Researcher: The target is a plasmid stabilization protein from Phyllobacteriaceae, possibly just one domain of it: MKIRLTKAAIRDLREAQTHIAADSEEAARQLVLRLDRAITLPGEKPTIGRPTSEKAIREWSVPGLPFLIPYRIADDAVEIIRLFHTSRMRPPHWL

The starting binder is a nanobody, numbered sequentially along its chain: QVQLQESGGGLVQAGGSLRLSCAASGITYDHPTMAWYRQTPGKQRERIAIIDFIGSTYYVDSVKGRFTISRDDAKNTMYLQMNSLIPEDTAVYYCNLIRRRYSGDEQFWGRGTQVTVSS

This is the structural model for those sequences.
């Protein structure tokens, strides 16, 4: 399925990139690459994430990275809602 | 099928400017990673500018401040604005697109467009 990122998901990634780049630009670049590849899996396997209390939203924990990806299936695409760092307190709702 | 078509190359005098375009079709994402490479005879292709899936840009030192990569996602078109051109910029310029997959990446290439900078 086609992958779409929300503005919030892009913002999440830019914030993570900026935070890490203050200490290492190379580490920030590698994180962005790994997440770029990781978000393709919900497009290949839309049911990989677990269901949530929010209807139509699934969550996928990225193996080997401290990131949780809430996503939904809409209009024959997978919409990446957030790229959430798991060290943070979870919000009560993704949308 | 991902297909890439470069345009905008040509002959320009030193100090001049050119804008290259790369039209992409068959895109699997809204925001692919794309790059510009260049090659002179007898040398390997050199990646000179890249724009990633979130719009972050990176340049090699030899073009930094003179070249600007950009992308119009609505048109699936990438650009390279080339200012303050010098004869050393003479090369064939190639458009590159990376299709990310969880198990591995695919690369796609355009045919190239010649840029010639005369003194």
């Amino acid at each position: 399925m086609k992958i779409r990122l929300t503005k919030a998901a892009i913002r999440d990634l830019r914030e993570a990139q900026t935070h890490i780049a203050a200490d290492s630009e190379e580490a920030a670049r590698q994180l962005v690459l790994r997440l770029d590849r990781a978000i393709t899996l919900p497009g290949e396997k839309p049911t990989i994430g677990r269901p949530t209390s929010e209807k139509a939203i699934r969550e996928w924990s990225v193996p080997g990275l401290p990131f949780l990806i809430p996503y939904r299936i809409a209009d024959d695409a997978v919409e990446i809602i957030r790229l959430f760092h798991t060290s943070r307190m979870r919000p009560p709702h993704w949308l | 099928q991902v297909q890439l078509q470069e345009s905008g190359g040509g002959l320009v005098q030193a100090g001049g400017s050119l804008r290259l375009s790369c039209a992409a079709s068959g895109i699997t994402y809204d925001h692919p990673t794309m790059a510009w490479y260049r090659q002179t005879p007898g040398k390997q292709r050199e990646r000179i500018a890249i724009i990633d899936f979130i719009g972050s840009t990176y340049y090699v030192d030899s073009v930094k401040g003179r070249f600007t990569i950009s992308r119009d996602d609505a048109k699936n078109t990438m650009y390279l604005q080339m200012n303050s051109l010098i004869p050393e910029d003479t090369a064939v310029y190639y458009c590159n697109l990376i299709r990310r997959r969880y198990s591995g990446d695919e690369q796609f290439w355009g045919r190239g467009t010649q840029v010639t900078v005369s003194s």

How does it sit?

Modeller: All three binder loops engage. CDR1 meets the target's opening strand. In CDR2, Phe53 and Ile54 lie on a hydrophobic patch that includes target Leu13, while CDR3 reaches the helix carrying target Asp36 and Arg37. These structures, and every shift in binding we discuss, are computed rather than measured.

Researcher: Binder Tyr58, in CDR2, hydrogen-bonds to target Gln17 and packs against Arg29. Is Tyr58His predicted to strengthen the grip?

Modeller: No, predicted binding stays roughly where it was, so the starting design remains the running best. His58 makes no stable contact. New contacts elsewhere, including a backbone hydrogen bond from binder Asp30 to target Ile3, may offset the loss.

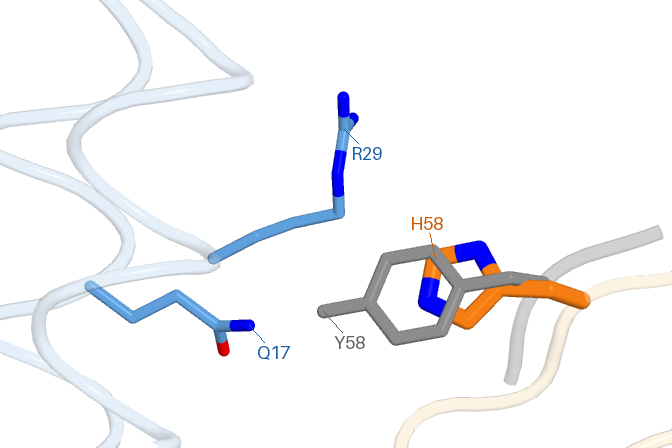
Tyr58His beside target Gln17 and Arg29, with the old side chain gray, the new one orange and target residues blue. The close-ups each come from a single predicted structure, whose polar contacts are dashed; the text goes by what most predictions agree on, which may be fewer bonds.

Researcher: Binder Ile54 touches target Ile10 and Leu13, with a backbone hydrogen bond to Arg14, and binder Ser56 hydrogen-bonds to target Gln17. Does Ile54Trp with Ser56Leu enhance modelled binding?

Modeller: No, it reduces it. Trp54 reaches target Leu5, Leu35, Ile39 and Leu83, Leu56 rests on Arg14 and Val32, and both hydrogen bonds go. Binder Phe53 loses target Leu13 and Val32, so the bulky indole may be crowding it, though the two changes can't be separated.

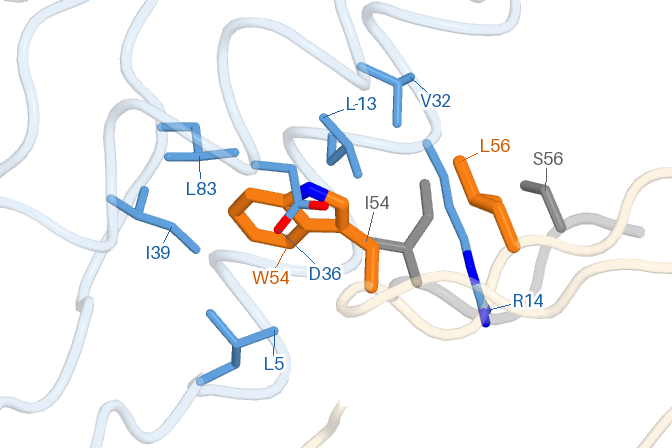
Ile54Trp and Ser56Leu among target Leu5, Leu13, Arg14, Val32 and Ile39.

Researcher: Binder His31, in CDR1, only grazes target Ile10. Is His31Phe expected to be affinity-enhancing or affinity-reducing?

Modeller: Expected to be reducing. Phe31 finds no lasting contact, so its extra hydrophobicity apparently buys nothing. The contacts don't otherwise explain the decline.

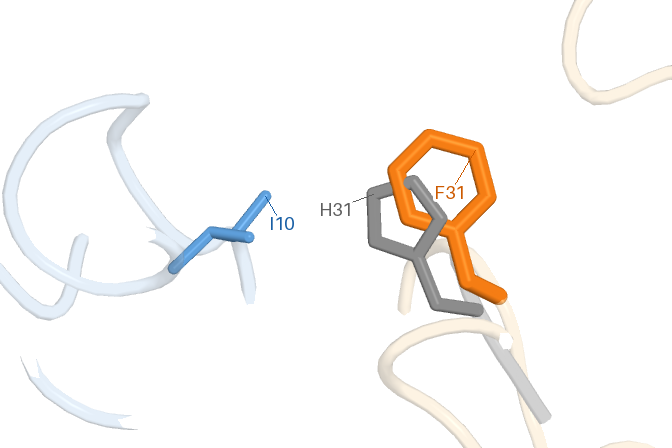
His31Phe near target Ile10.

Researcher: Binder Tyr102, in CDR3, packs against target Ala38, Leu41 and Trp60, with backbone hydrogen bonds to Thr40 and Glu44. Does Tyr102Phe, paired with Ile54Glu on the hydrophobic patch, improve predicted binding, or is it a liability?

Modeller: The pair is a large predicted liability, with no reliable pose. Burying a carboxylate beside target Ile10 and Leu13 would be costly, but the lost tyrosine hydroxyl could also matter.

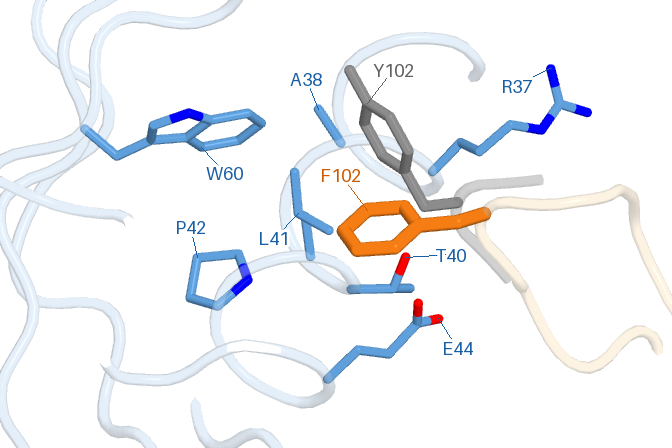
Tyr102Phe, laid onto the earlier design's pose, near target Ala38, Leu41 and Trp60.

Researcher: Binder Arg100, in CDR3, forms a salt bridge with target Asp36 but sits close to Arg37. If I dropped Arg100Ile from the panel, would I miss a better predicted binder?

Modeller: Yes, keep it; it is predicted to bind better and becomes the running best. Ile100 packs against target Leu33, Asp36 and Arg37. Nonpolar packing and relief from like-charge repulsion probably outweigh the lost bridge, even though binder Asp30 also loses its salt bridge to target Lys2.

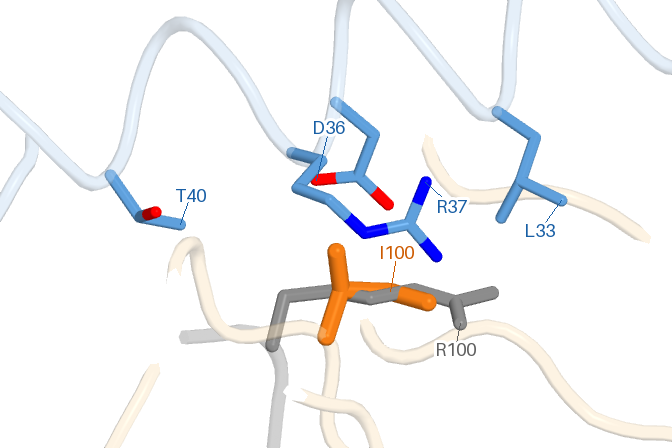
Arg100Ile against target Leu33, Asp36 and Arg37.

Researcher: Binder Asp30, in CDR1, now just brushes target Ile3. Does Asp30Asn compromise predicted binding relative to the running best?

Modeller: Yes, severely, and the variant has no dependable pose. So faint a contact doesn't explain why swapping an acid for its amide costs that much here.

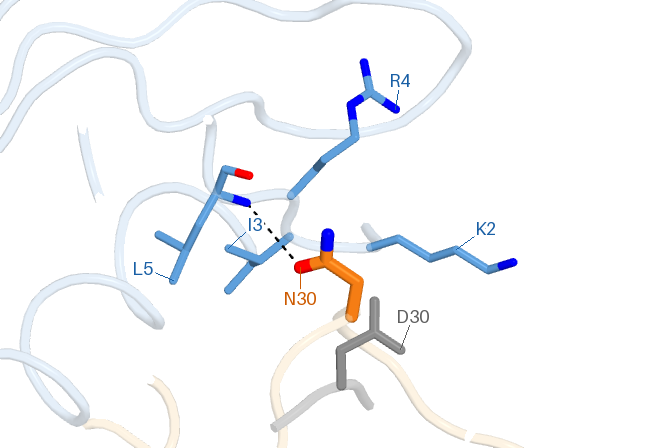
Asp30Asn beside target Lys2, Ile3, Arg4 and Leu5.

Researcher: With Ile100 in place, binder Tyr58 touches target Glu25 as well as Gln17 and Arg29. Would Tyr58His strengthen the modelled grip now?

Modeller: No, it greatly weakens the modelled grip. His58 keeps only target Arg29, and binder Asp52 and Ile54 lose packing on Val32 and Arg14. The same change was neutral earlier, so CDR2 may depend more on tyrosine's reach in this background.

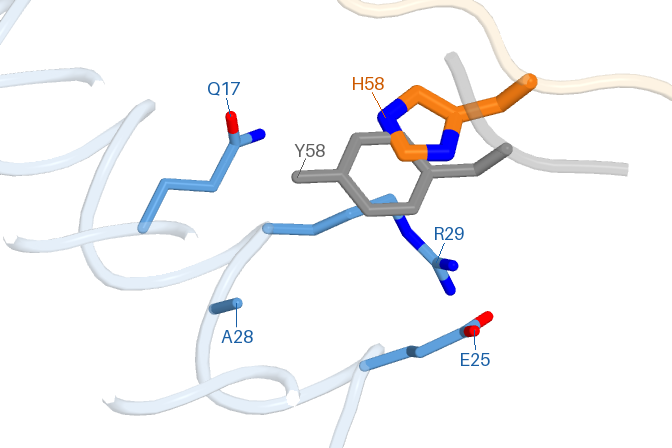
Tyr58His near target Gln17, Glu25 and Arg29.

Researcher: Binder Asp30 still brushes target Ile3, while binder Tyr102 lies against target Arg37, Ala38, Leu41 and Trp60, its backbone bonded to Thr40. Does Asp30Phe with Tyr102Phe enhance predicted binding?

Modeller: No, it reduces it. Phe30 has no consistent partner, and Phe102 loses target Ala38 and Trp60 while keeping the rest. The hydroxyl may help seat the ring, but either change could be responsible.

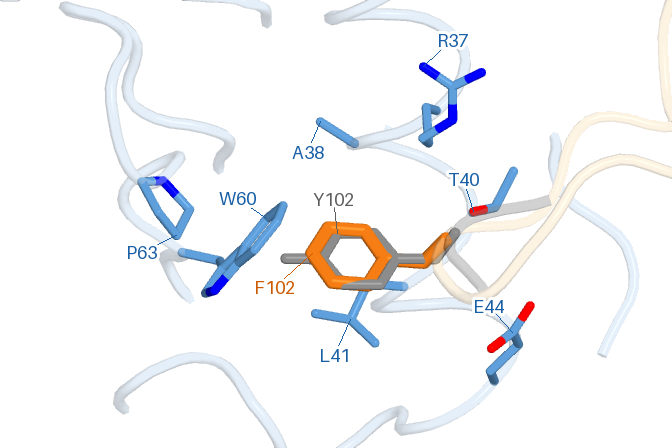
Tyr102Phe near target Arg37, Ala38, Thr40, Leu41 and Trp60.

Researcher: Binder Ile100 covers target Leu33, Asp36 and Arg37. Is Ile100Phe, together with Asp30Ser beside target Ile3, expected to raise or lower affinity?

Modeller: Expected to lower it sharply. Phe100 touches the same residues, and Ser30 hydrogen-bonds to the backbone of target Ile3. CDR2 loses some packing, including binder Ile54 on target Val32, but the contacts don't single out either change or account for so large a drop.

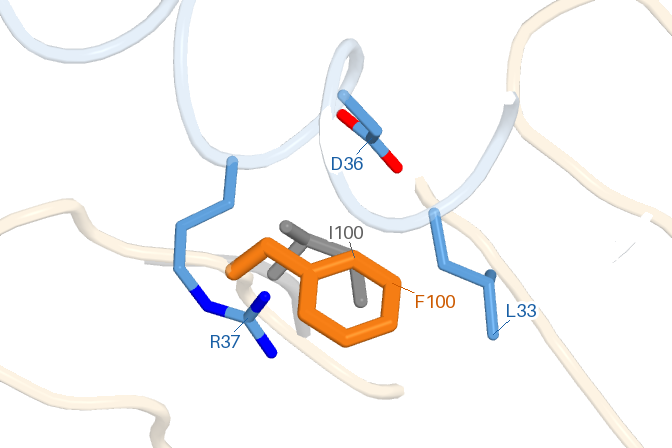
Ile100Phe against target Leu33, Asp36 and Arg37.

Researcher: Binder Tyr58 still spans target Gln17, Glu25 and Arg29. Is Tyr58Ile a predicted improvement or a liability?

Modeller: A large predicted liability, and no pose can be trusted. Isoleucine is shorter and its side chain cannot hydrogen-bond, which probably suits this polar surface poorly.

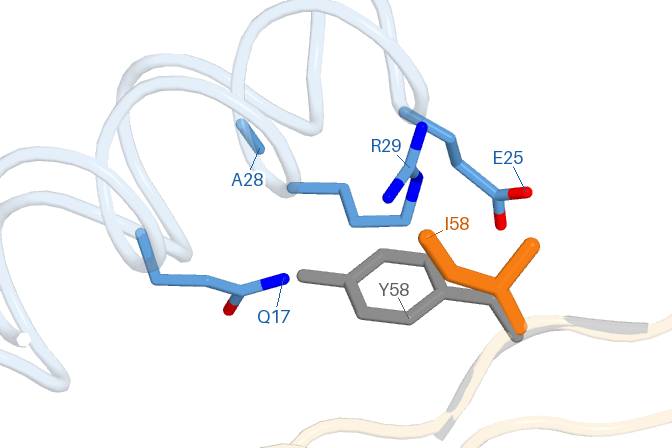
Tyr58Ile, laid onto the earlier design's pose, near target Gln17, Glu25 and Arg29.

Researcher: Binder Ile54 now nestles against target Leu13, Arg14 and Val32, keeping its backbone bond to Arg14. Would dropping Ile54Tyr mean missing a better predicted binder?

Modeller: No, drop it; predicted binding declines steeply and the placement becomes uncertain. Together with the tryptophan and glutamate variants, this suggests a site that prefers a compact, nonpolar side chain.

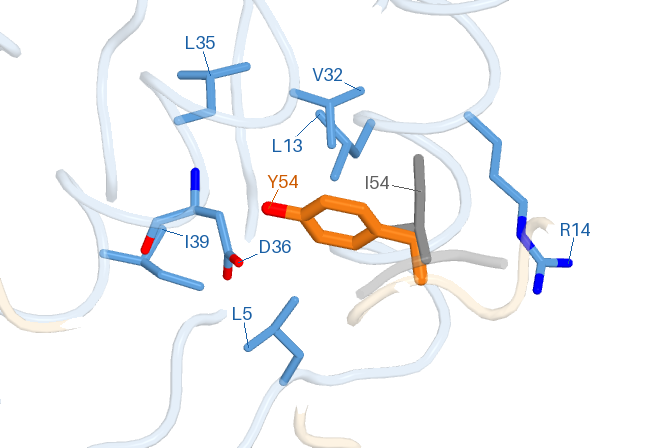
Ile54Tyr among target Leu13, Arg14, Val32 and Leu35.

Researcher: Back to binder Tyr102, on target Arg37, Ala38, Leu41 and Trp60. Does Tyr102His compromise modelled binding?

Modeller: Yes, heavily. His102 retains only target Leu41 and the backbone bond to Thr40. The smaller, more polar ring likely cannot cover the surface out to Trp60.

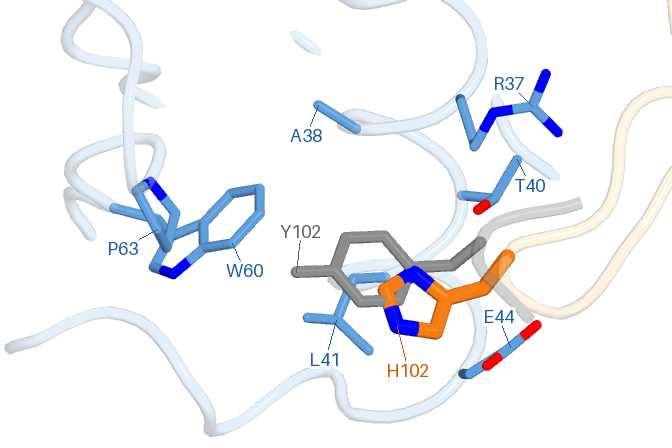
Tyr102His near target Thr40, Leu41 and Trp60.

Researcher: Would Tyr102Ile, replacing that same ring with an aliphatic group, strengthen the predicted grip?

Modeller: No, the predicted grip is much weaker. Ile102 touches target Leu41 and Glu44, and its backbone bond moves to Glu44. Every replacement modelled in contact here loses target Ala38 and Trp60, so hydrophobicity alone seems no substitute for tyrosine's shape and length.

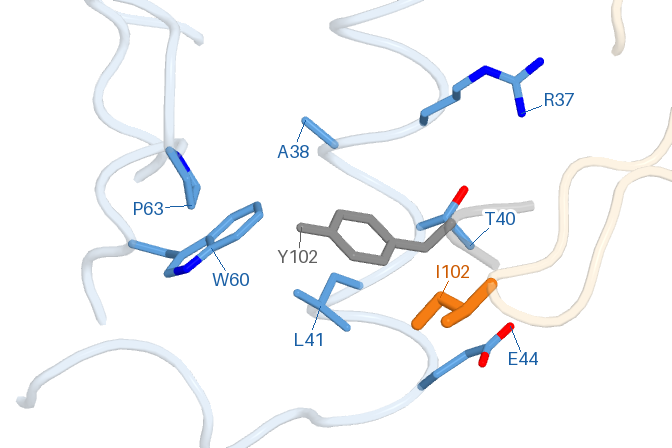
Tyr102Ile near target Leu41, Glu44 and Trp60.

Researcher: Binder Tyr29, in CDR1, has no persistent contact in the running best, and binder Ile100 sits on target Leu33, Asp36 and Arg37. Does Tyr29Ser with Ile100Tyr enhance predicted binding?

Modeller: Yes, it enhances it, and both changes enter the running best. Tyr100 keeps the same partners, and Ser29 lightly touches target Ile3 and Leu5. Binder Thr28 and Asp30 gain backbone-to-backbone hydrogen bonds with target Ile3, and Asp30 packs on Arg4. A smaller residue at 29 may let CDR1 settle along the strand, though neither change can claim the credit alone.

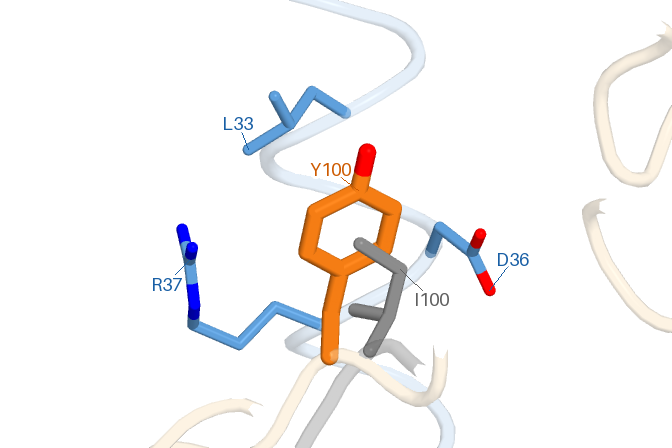
Ile100Tyr against target Leu33, Asp36 and Arg37.

Researcher: Binder Phe53 is surrounded by target Leu5, Leu13, Val32, Leu35, Asp36, Ile39 and Leu83. Is Phe53Tyr expected to enhance or reduce affinity?

Modeller: Expected to reduce it drastically, leaving no convincing pose. The pocket is mostly hydrocarbon, so an added hydroxyl would probably be cramped and shed its water without finding a good partner.

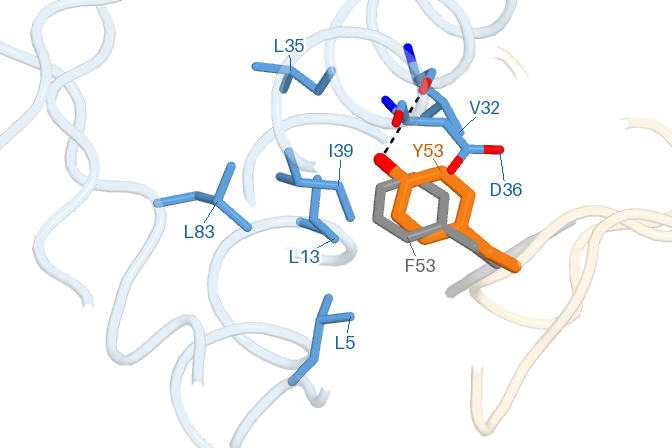
Phe53Tyr among target Leu5, Leu13, Val32, Leu35, Ile39 and Leu83.

Researcher: Binder Ser56 hydrogen-bonds to target Gln17. Does Ser56Gly improve modelled binding, or is it a liability?

Modeller: Neither; it's predicted to be neutral, and the running best keeps serine. Gly56 makes no regular contact, and binder Tyr58 also loses its bond to target Gln17. Those bonds may contribute little here, perhaps because water can replace them.

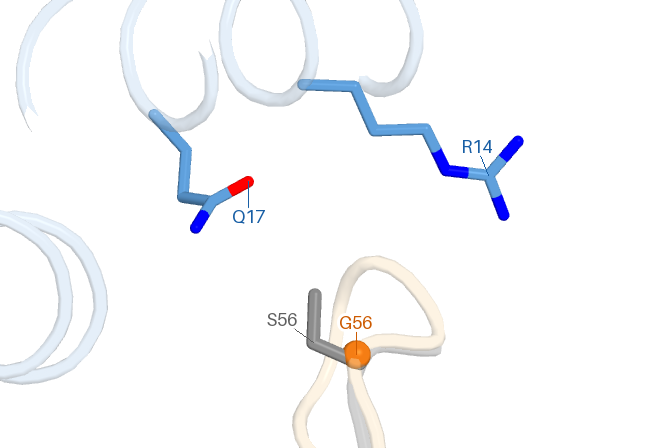
Ser56Gly near target Arg14 and Gln17.

Researcher: Binder Asp30 now hydrogen-bonds to the backbone of target Ile3 and Leu5 and packs on Arg4. If I left out Asp30Asn in this background, would I miss a better predicted binder?

Modeller: Yes, keep it; predicted binding improves, making it the running best. Asn30 has the same contacts, so they don't explain the gain. A neutral amide may be easier to tuck against the strand than a charge. That could apply only once CDR1 lies close, since this change fared very badly before Ser29 and Tyr100 arrived.

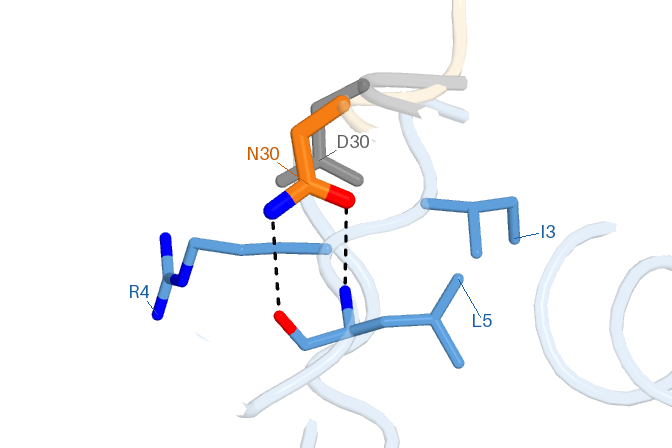
Asp30Asn beside target Ile3, Arg4 and Leu5.

Researcher: Binder Tyr100 rests on target Leu33, Asp36 and Arg37. Does Tyr100Arg compromise predicted binding relative to the running best?

Modeller: Yes, it compromises it, so tyrosine stays. Arg100 restores the salt bridge to target Asp36, but loses Leu33 and again puts positive charge beside Arg37. Binder Arg101 also loses its salt bridge to target Glu44. As before, an uncharged residue seems to suit this spot better than arginine.

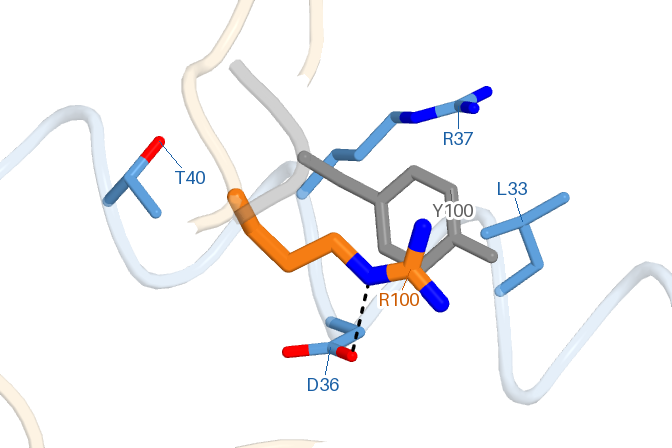
Tyr100Arg near target Leu33, Asp36 and Arg37.

Researcher: Which design is best overall?

Modeller: The one carrying Tyr29Ser, Asp30Asn and Arg100Tyr. It is predicted to bind far better than the start, with a confidently modelled interface. Its sequence is: QVQLQESGGGLVQAGGSLRLSCAASGITSNHPTMAWYRQTPGKQRERIAIIDFIGSTYYVDSVKGRFTISRDDAKNTMYLQMNSLIPEDTAVYYCNLIRYRYSGDEQFWGRGTQVTVSS

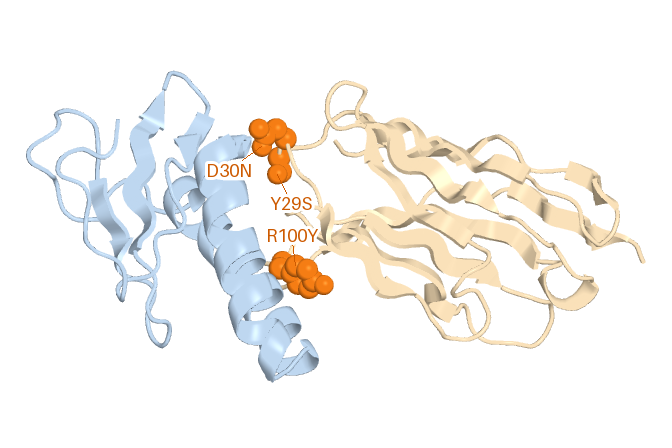
The final complex, with the target pale blue, the binder pale orange and the side chains that differ from the start as orange spheres.

Researcher: So what does this target want from a binder?

Modeller: The predictions favor a nonpolar core, with binder Phe53 in the pocket around target Leu13, Leu35 and Ile39, and compact Ile54 beside it. In CDR3 they favor binder Tyr102 reaching target Trp60, and an uncharged residue at 100 over target Leu33, Asp36 and Arg37. Isoleucine and tyrosine both serve there, although the phenylalanine variant, which also changed position 30, fared badly. Binder Arg101 and Asp105 supply salt bridges to target Glu44 and Arg37, but neither was varied.

The favored CDR1 runs along the target's opening strand, with binder Thr28 and Asn30 backbone-bonded to target Ile3. Asparagine is preferred only in the background containing Ser29 and Tyr100. Binder Tyr58 is the safest choice against target Gln17 and Arg29, while Ser56 tolerates glycine.

The predictions argue against a hydroxyl on the ring at binder position 53, bulk or charge at 54, phenylalanine at 31, arginine at 100, and smaller side chains at 102.